The target is diadenosine tetraphosphate hydrolase from an unclassified Streptomyces; the chain shown may be one domain of it.

Target sequence: MTADWRMDRIGAALKGETPTVMRRMPSGFAVIGDVQFLPGNSVLLVNQPQVQRLSFLSDMDQLGEAVETACRRLDPAFRRVNLEILGNTDPFLHAHVWPRFEWESADVVGAPVWLYPRERWNDQRFRLGPQHDVLRDAIGGELDRRRSGI

Starting binder, a nanobody: QVQLQESGGGLVQAGGSLRLSCAASGGTSGLVIMGWFRQAPGKEREFVAASNLVFGVNYYADSVRGRFTISRDNAKNTVYLEMNSLKPEDTAVYYCAAGRDGGRALSSLDDYDFWGQGTQVTVSS

Every structure, contact and binding effect described here is a computational prediction, not a measurement.

Round 1 makes two swaps in the starting binder, G30S in CDR1 and F55Y in CDR2. The pair is predicted to be strongly deleterious, so the starting binder remains the parent. In the parent, F55 sits among the target's P39, C71, L74, D75, F101, W103 and L135, while G30 only grazes the target's V134. With both swaps the model no longer settles on a reliable placement, so there are no new contacts to read. Tyrosine adds a polar hydroxyl to a ring in mostly nonpolar surroundings, which may contribute, but the round cannot separate the two swaps.

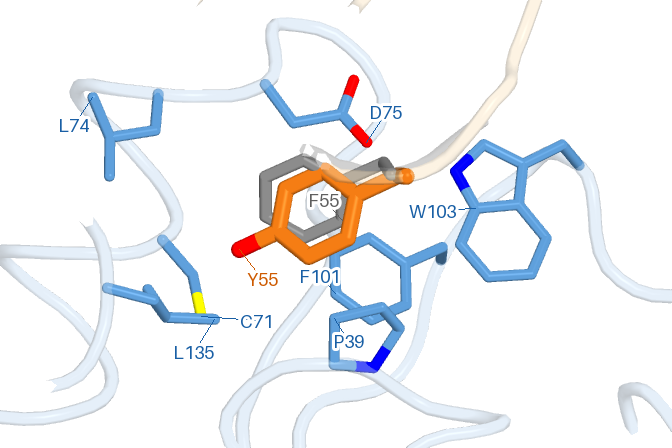
F55Y from round 1 laid onto the earlier pose, with the old side chain gray, the new one orange and the target's residues, including L74, F101 and W103, blue. These views use one predicted model apiece and draw its polar contacts as dashes; only those that persist from model to model count as bonds in the text.

Round 2 pairs F55P in CDR2 with L106E in CDR3. It scores far below the parent, which stays in place. F55 is the same broad contact as before, and L106 rests against the target's P76. Neither replacement has a dependable predicted position. Proline is smaller than phenylalanine and has no aromatic ring, and glutamate brings a charge to a nonpolar contact; either change could plausibly hurt, and the pair leaves their shares unknown.

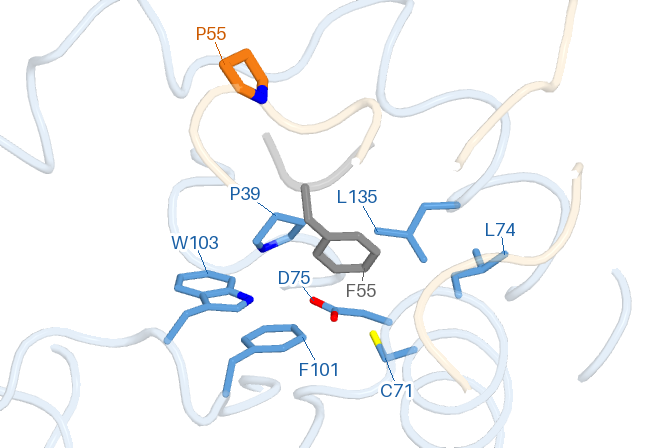
F55P laid onto the earlier pose, near the target's L74, F101, W103 and L135.

Round 3 combines V32D in CDR1 with Y59W in CDR2. Together they are expected to hurt binding badly, and the parent is unchanged. V32 lies against the target's L74, a nonpolar pairing, whereas Y59 hydrogen-bonds to the target's D75. Once both are replaced, the prediction gives no trustworthy interface. A likely reason is that aspartate puts a charge where valine met leucine, while tryptophan lacks tyrosine's hydroxyl. Which loss matters more is not resolved.

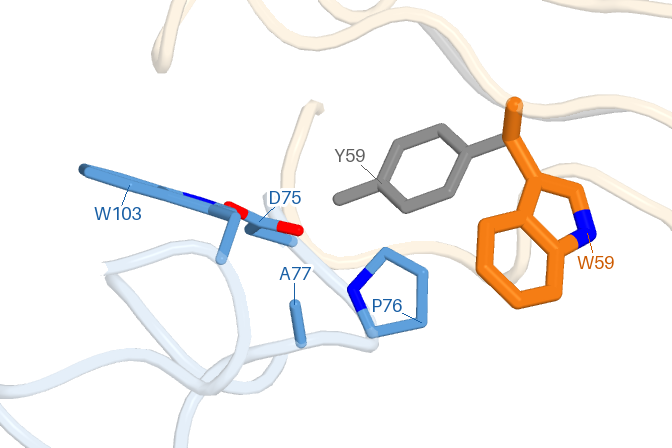
Y59W laid onto the earlier pose, near the target's D75, P76, A77 and W103.

Round 4 tries F55I in CDR2 alongside A105W in CDR3. The result falls far below the parent, so neither swap is kept. Position 105 has no steady contact with the target beforehand, while F55 has its full set of neighbors. The altered binder has no well-defined predicted pose. Isoleucine is nonpolar, like phenylalanine, but lacks the aromatic ring, which may be part of the problem. The bulky new tryptophan at 105 could also contribute.

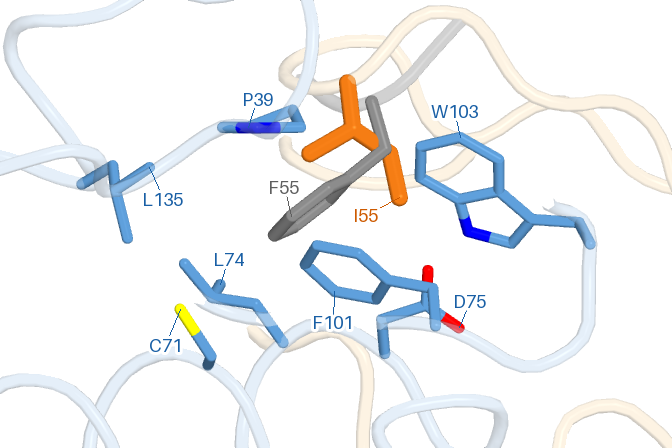
F55I near the target's P39, L74, F101, W103 and L135.

Round 5 makes a single swap, G103V, in CDR3. It is predicted to be beneficial and becomes the new parent. G103 already forms a backbone-to-backbone hydrogen bond with the target's R73, and V103 keeps it. The valine side chain also reaches the target's L74 and P76. Neighboring G102 loses its own backbone hydrogen bond with R73, yet the balance is still favorable. The simplest inference is that a nonpolar side chain gains useful contact where glycine had none to offer.

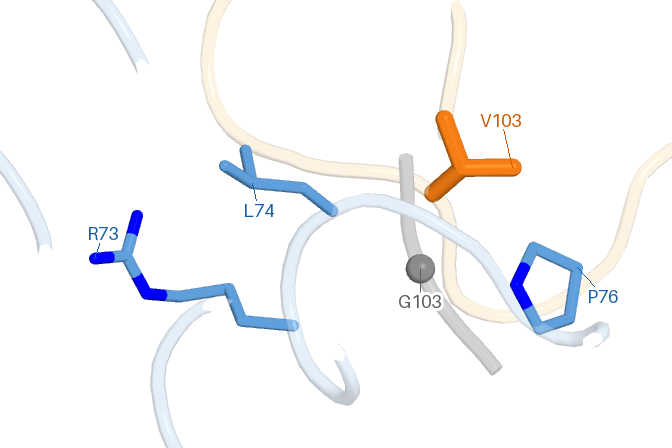
G103V beside the target's R73, L74 and P76.

Round 6 changes D101L alone, also in CDR3. The effect is predicted to be neutral, and the G103V parent carries on. In this parent, D101 makes only marginal contact with the target's R73 and L74; L101 keeps a similarly slight touch on R73 alone. With so little contact on either side of the swap, the small effect is unsurprising: here the aspartate's charge is not engaged in a salt bridge that leucine would forfeit.

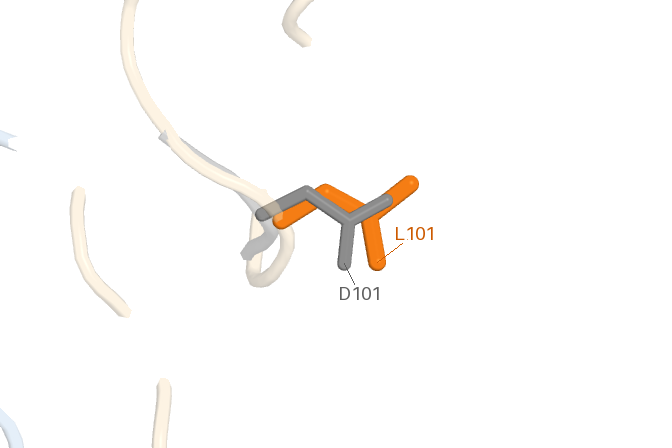
D101L in CDR3, with no target residue close enough to be drawn.

Round 7 joins F55W in CDR2 to D101Q in CDR3. The double swap scores far below the parent and is dropped. F55 still spans the target's P39, C71, L74, D75, F101, W103 and L135, and D101 still has only its light contact with R73 and L74. After the change, the binder's placement is no longer predicted with confidence. Tryptophan is aromatic but larger than phenylalanine, so it may not fit the same space. That remains tentative because D101Q came with it.

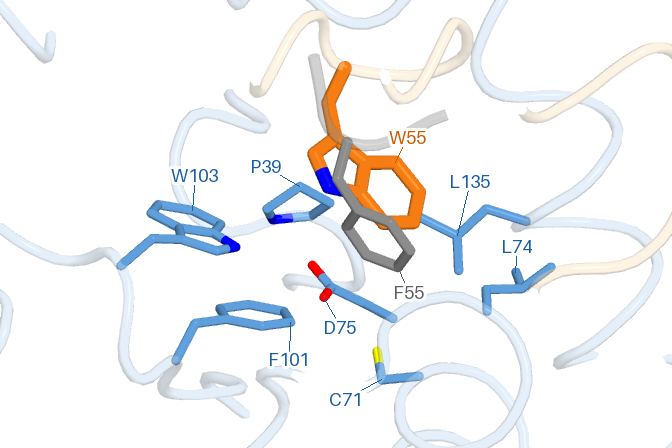
F55W near the target's P39, L74, F101, W103 and L135.

Round 8 tests F55Y by itself. It is predicted to be deleterious, a plain loss, and the parent keeps its phenylalanine. This time the interface remains readable: Y55 retains the target's P39, L74, D75, F101 and W103 but gives up C71 and L135. The added hydroxyl makes the ring more polar, a plausible reason for a poorer fit among these largely nonpolar neighbors. Since the swap stands alone, the predicted loss belongs to F55Y in this parent.

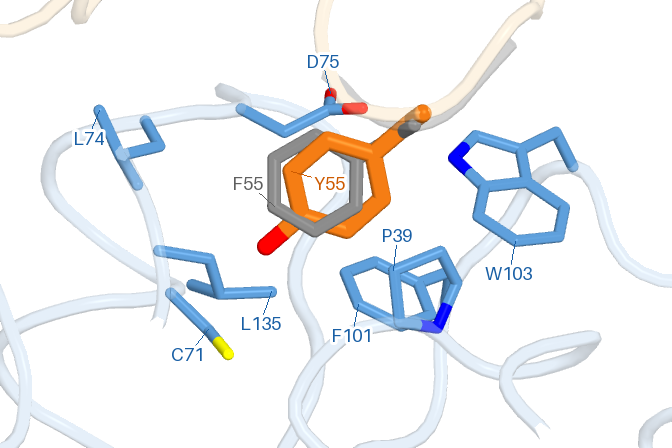
F55Y alone, near the target's C71, L74, F101, W103 and L135.

Round 9 brings together I33F in CDR1 and L106V in CDR3. The combination scores above the parent and replaces it. I33 has no steady target contact, while F33 lies against the target's P76; at 106, leucine and valine alike only brush that proline. Elsewhere, D101 now contacts the target's R73 and forms a salt bridge with it, although V103 loses its backbone hydrogen bond to the same residue. The larger, aromatic side chain at 33 plausibly helps by adding nonpolar contact, but the gain belongs to the pair.

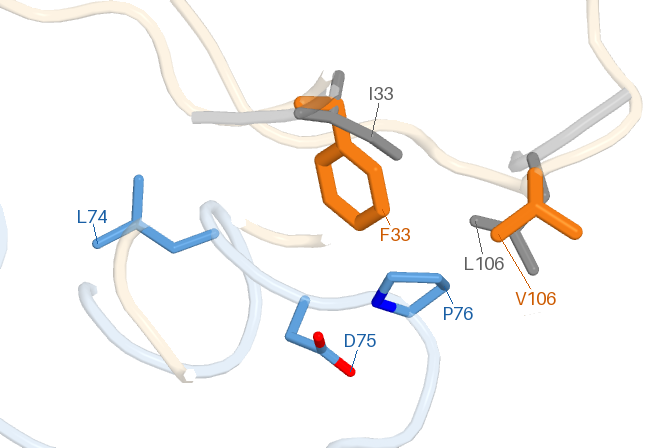
I33F and L106V near the target's L74, D75 and P76.

Round 10 pairs A105P with S108T, both in CDR3. The outcome is neutral, and the parent stays as it was. A105 has a faint contact with the target's P76 that P105 does not keep; position 108 has no steady target contact as either serine or threonine. Around them, V103 lets go of P76 while Y59 comes to rest against it. One contact with P76 roughly replacing another may explain why the balance hardly moves.

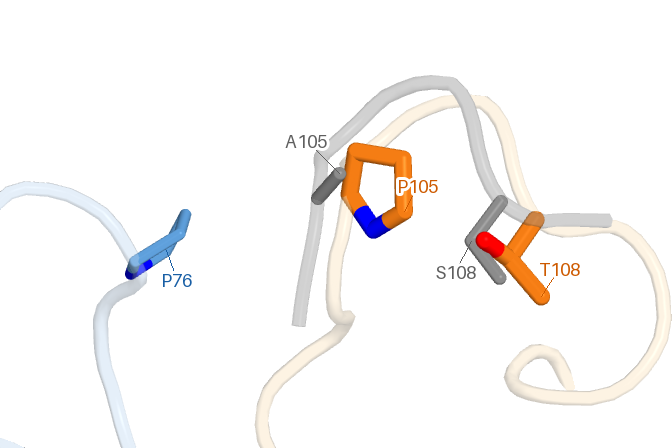
A105P and S108T in CDR3, with the target's P76.

Round 11 alters two CDR2 positions, F55V and Y59M. The pair is predicted to be severely deleterious and is not carried forward. In the current parent, F55 touches the target's P39, C71, L74, D75, F101 and L135, and Y59 hydrogen-bonds to D75. Neither new residue ends in a reliable pose. Valine is smaller than phenylalanine and not aromatic, and methionine has no hydroxyl to take over tyrosine's polar role. Both are reasonable contributors, though they are not separated here.

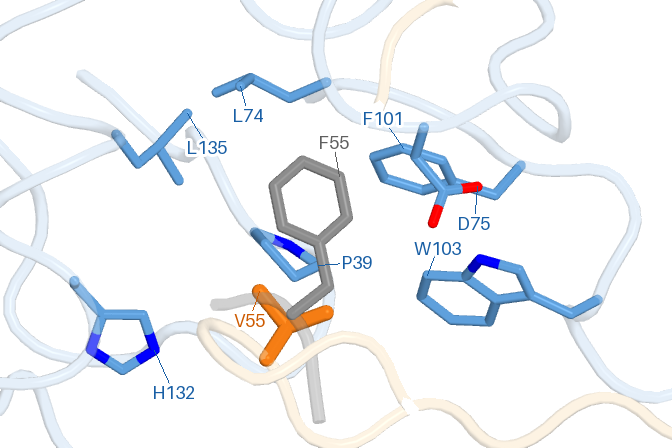
F55V laid onto the earlier pose, near the target's P39, L74, F101, H132 and L135.

Round 12 swaps F33I in CDR1 and V106G in CDR3. It falls far below the parent, which therefore retains F33 and V106. Those residues meet the same target proline, P76: F33 firmly, V106 only lightly. With isoleucine and glycine in their places, the predicted interface loses its definition. Both swaps remove side-chain bulk, a plausible cause of the setback. Isoleucine was already present at 33 in the starting binder, but there it accompanied L106 rather than glycine, so F33I alone cannot be blamed.

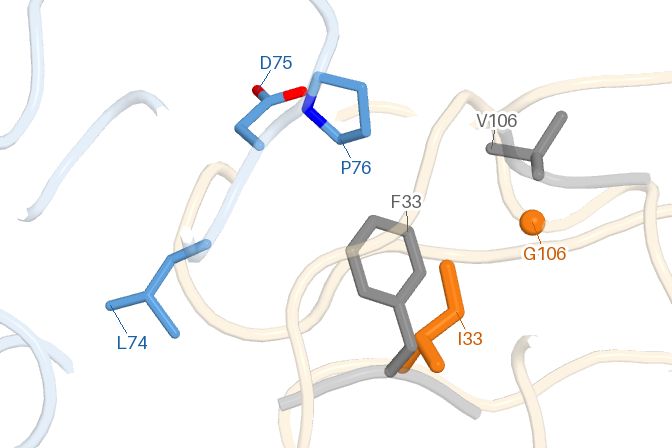
F33I and V106G near the target's L74, D75 and P76.

Round 13 introduces G30P in CDR1 and S108T in CDR3. The pair is expected to help and becomes the parent. G30 barely reaches the target's V134, whereas P30 rests against it. Position 108 lacks steady target contact before and after. Proline gives this spot a nonpolar side chain to set against valine, which is the likelier source of the gain. Still, S108T was not tested alone, so its contribution remains open.

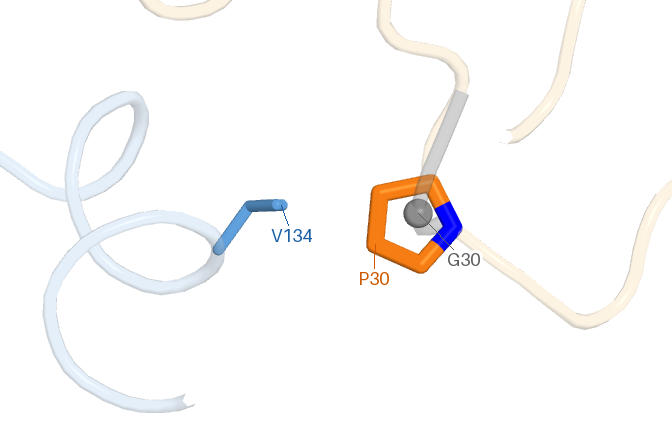
G30P beside the target's V134.

Round 14 returns to D101L, now together with A105P, both in CDR3. The double swap scores below the parent, which is retained. D101 starts with a salt bridge to the target's R73; L101 has no steady target contact. P105 loses A105's slight touch on P76, and V103 loses its contact with that proline too. R104 gains a side-chain hydrogen bond to the backbone of the target's R72, evidently not enough to compensate. Losing the negative charge opposite R73 is a plausible reason, with A105P a possible contributor.

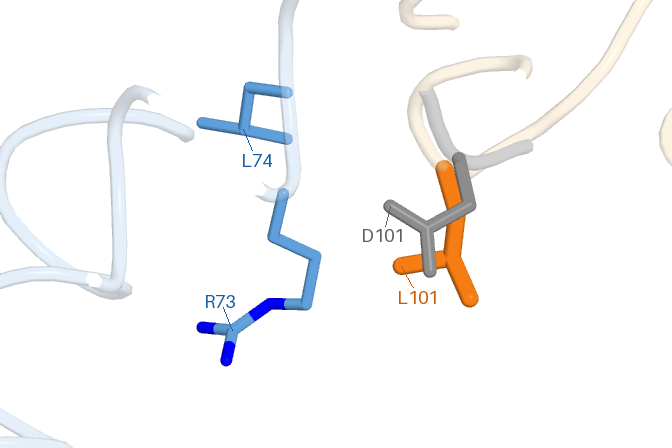
D101L near the target's R73 and L74.

Round 15 combines G102R with A105P in CDR3. It is predicted to be strongly deleterious, and the parent is unchanged. G102 lightly touches the target's R73 and L74; R102 keeps only a slight touch on R73. P105 makes the same weak contact with P76 as A105 did, but V103 no longer reaches that proline. Placing a positively charged arginine near the target's positively charged R73 is a likely source of trouble, although the pair does not prove it.

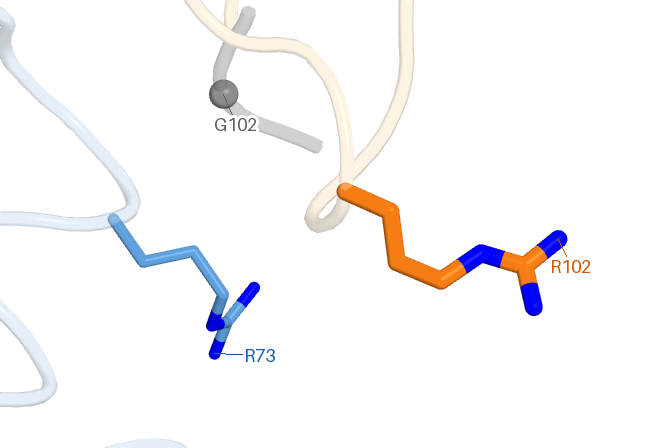
G102R near the target's R73, with the old binder laid onto the new pose.

Round 16 pairs G102R with S107T, again in CDR3. This also scores far below the parent, which stays in place. R102 has no steady target contact, compared with G102's light touch on R73 and L74, and V103 again loses P76. Position 107 has no steady contact with either residue. Charge repulsion from R73 could explain why arginine is held away, and a large loss with a second partner strengthens the case against G102R without isolating it.

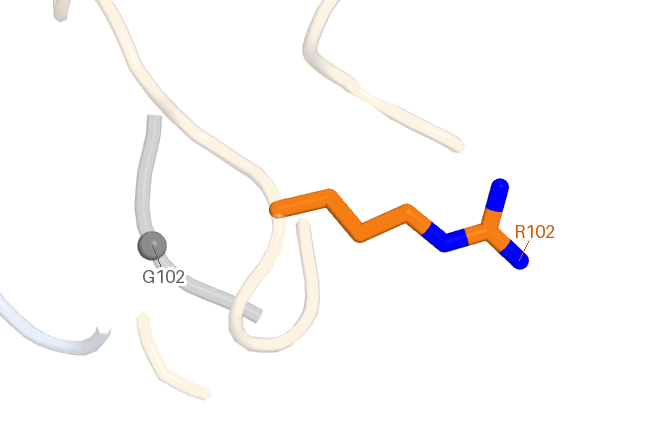
G102R with the old binder laid onto the new pose, and no target residue close enough to be drawn.

The overall best is the parent from round 13, predicted to be far better than the starting binder. It carries G30P, I33F, G103V, L106V and S108T.

Final binder sequence: QVQLQESGGGLVQAGGSLRLSCAASGGTSPLVFMGWFRQAPGKEREFVAASNLVFGVNYYADSVRGRFTISRDNAKNTVYLEMNSLKPEDTAVYYCAAGRDGVRAVSTLDDYDFWGQGTQVTVSS

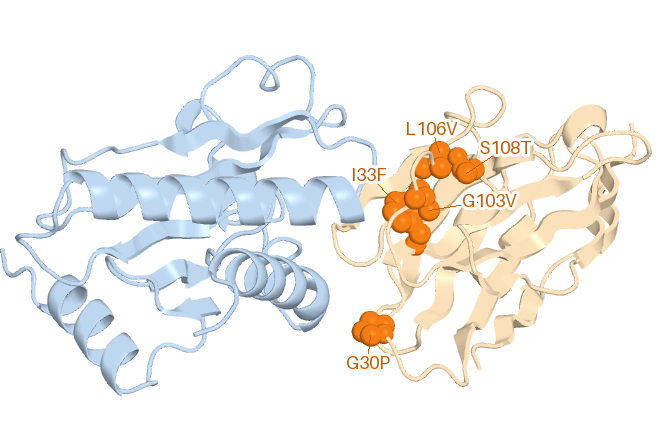
The whole final complex, with the target pale blue, the binder pale orange and the side chains that differ from the start shown as orange spheres.

The predictions favor a largely nonpolar binding surface with a few well-placed polar contacts. At its center is F55, against the target's P39, C71, L74, D75, F101 and L135. Phenylalanine is the preferred choice among those tried: tyrosine alone is worse, and proline, isoleucine, valine and tryptophan all appear in heavily losing pairs. Around it, V32 meets L74, V54 meets V134, and V57 meets W103. The advice to keep 32 nonpolar is tentative, since V32D was tested only with Y59W; V54 and V57 were never varied.

The target's P76 favors nonpolar neighbors at 33 and 103. Valine at 103 has the clearest support, having helped alone; phenylalanine at 33 helped alongside L106V. Proline at 30 offers V134 a similar nonpolar partner, with its benefit shared with S108T.

For polar contacts, keep Y59 near D75, and keep N52, untested by substitution, where its side chain bonds to D75 and L74's backbone. An acidic residue at 101 suits R73 once their salt bridge forms; before that, D101L was neutral. Avoid arginine at 102, close to R73, and be wary of glutamate at 106, near P76, though neither was tested alone.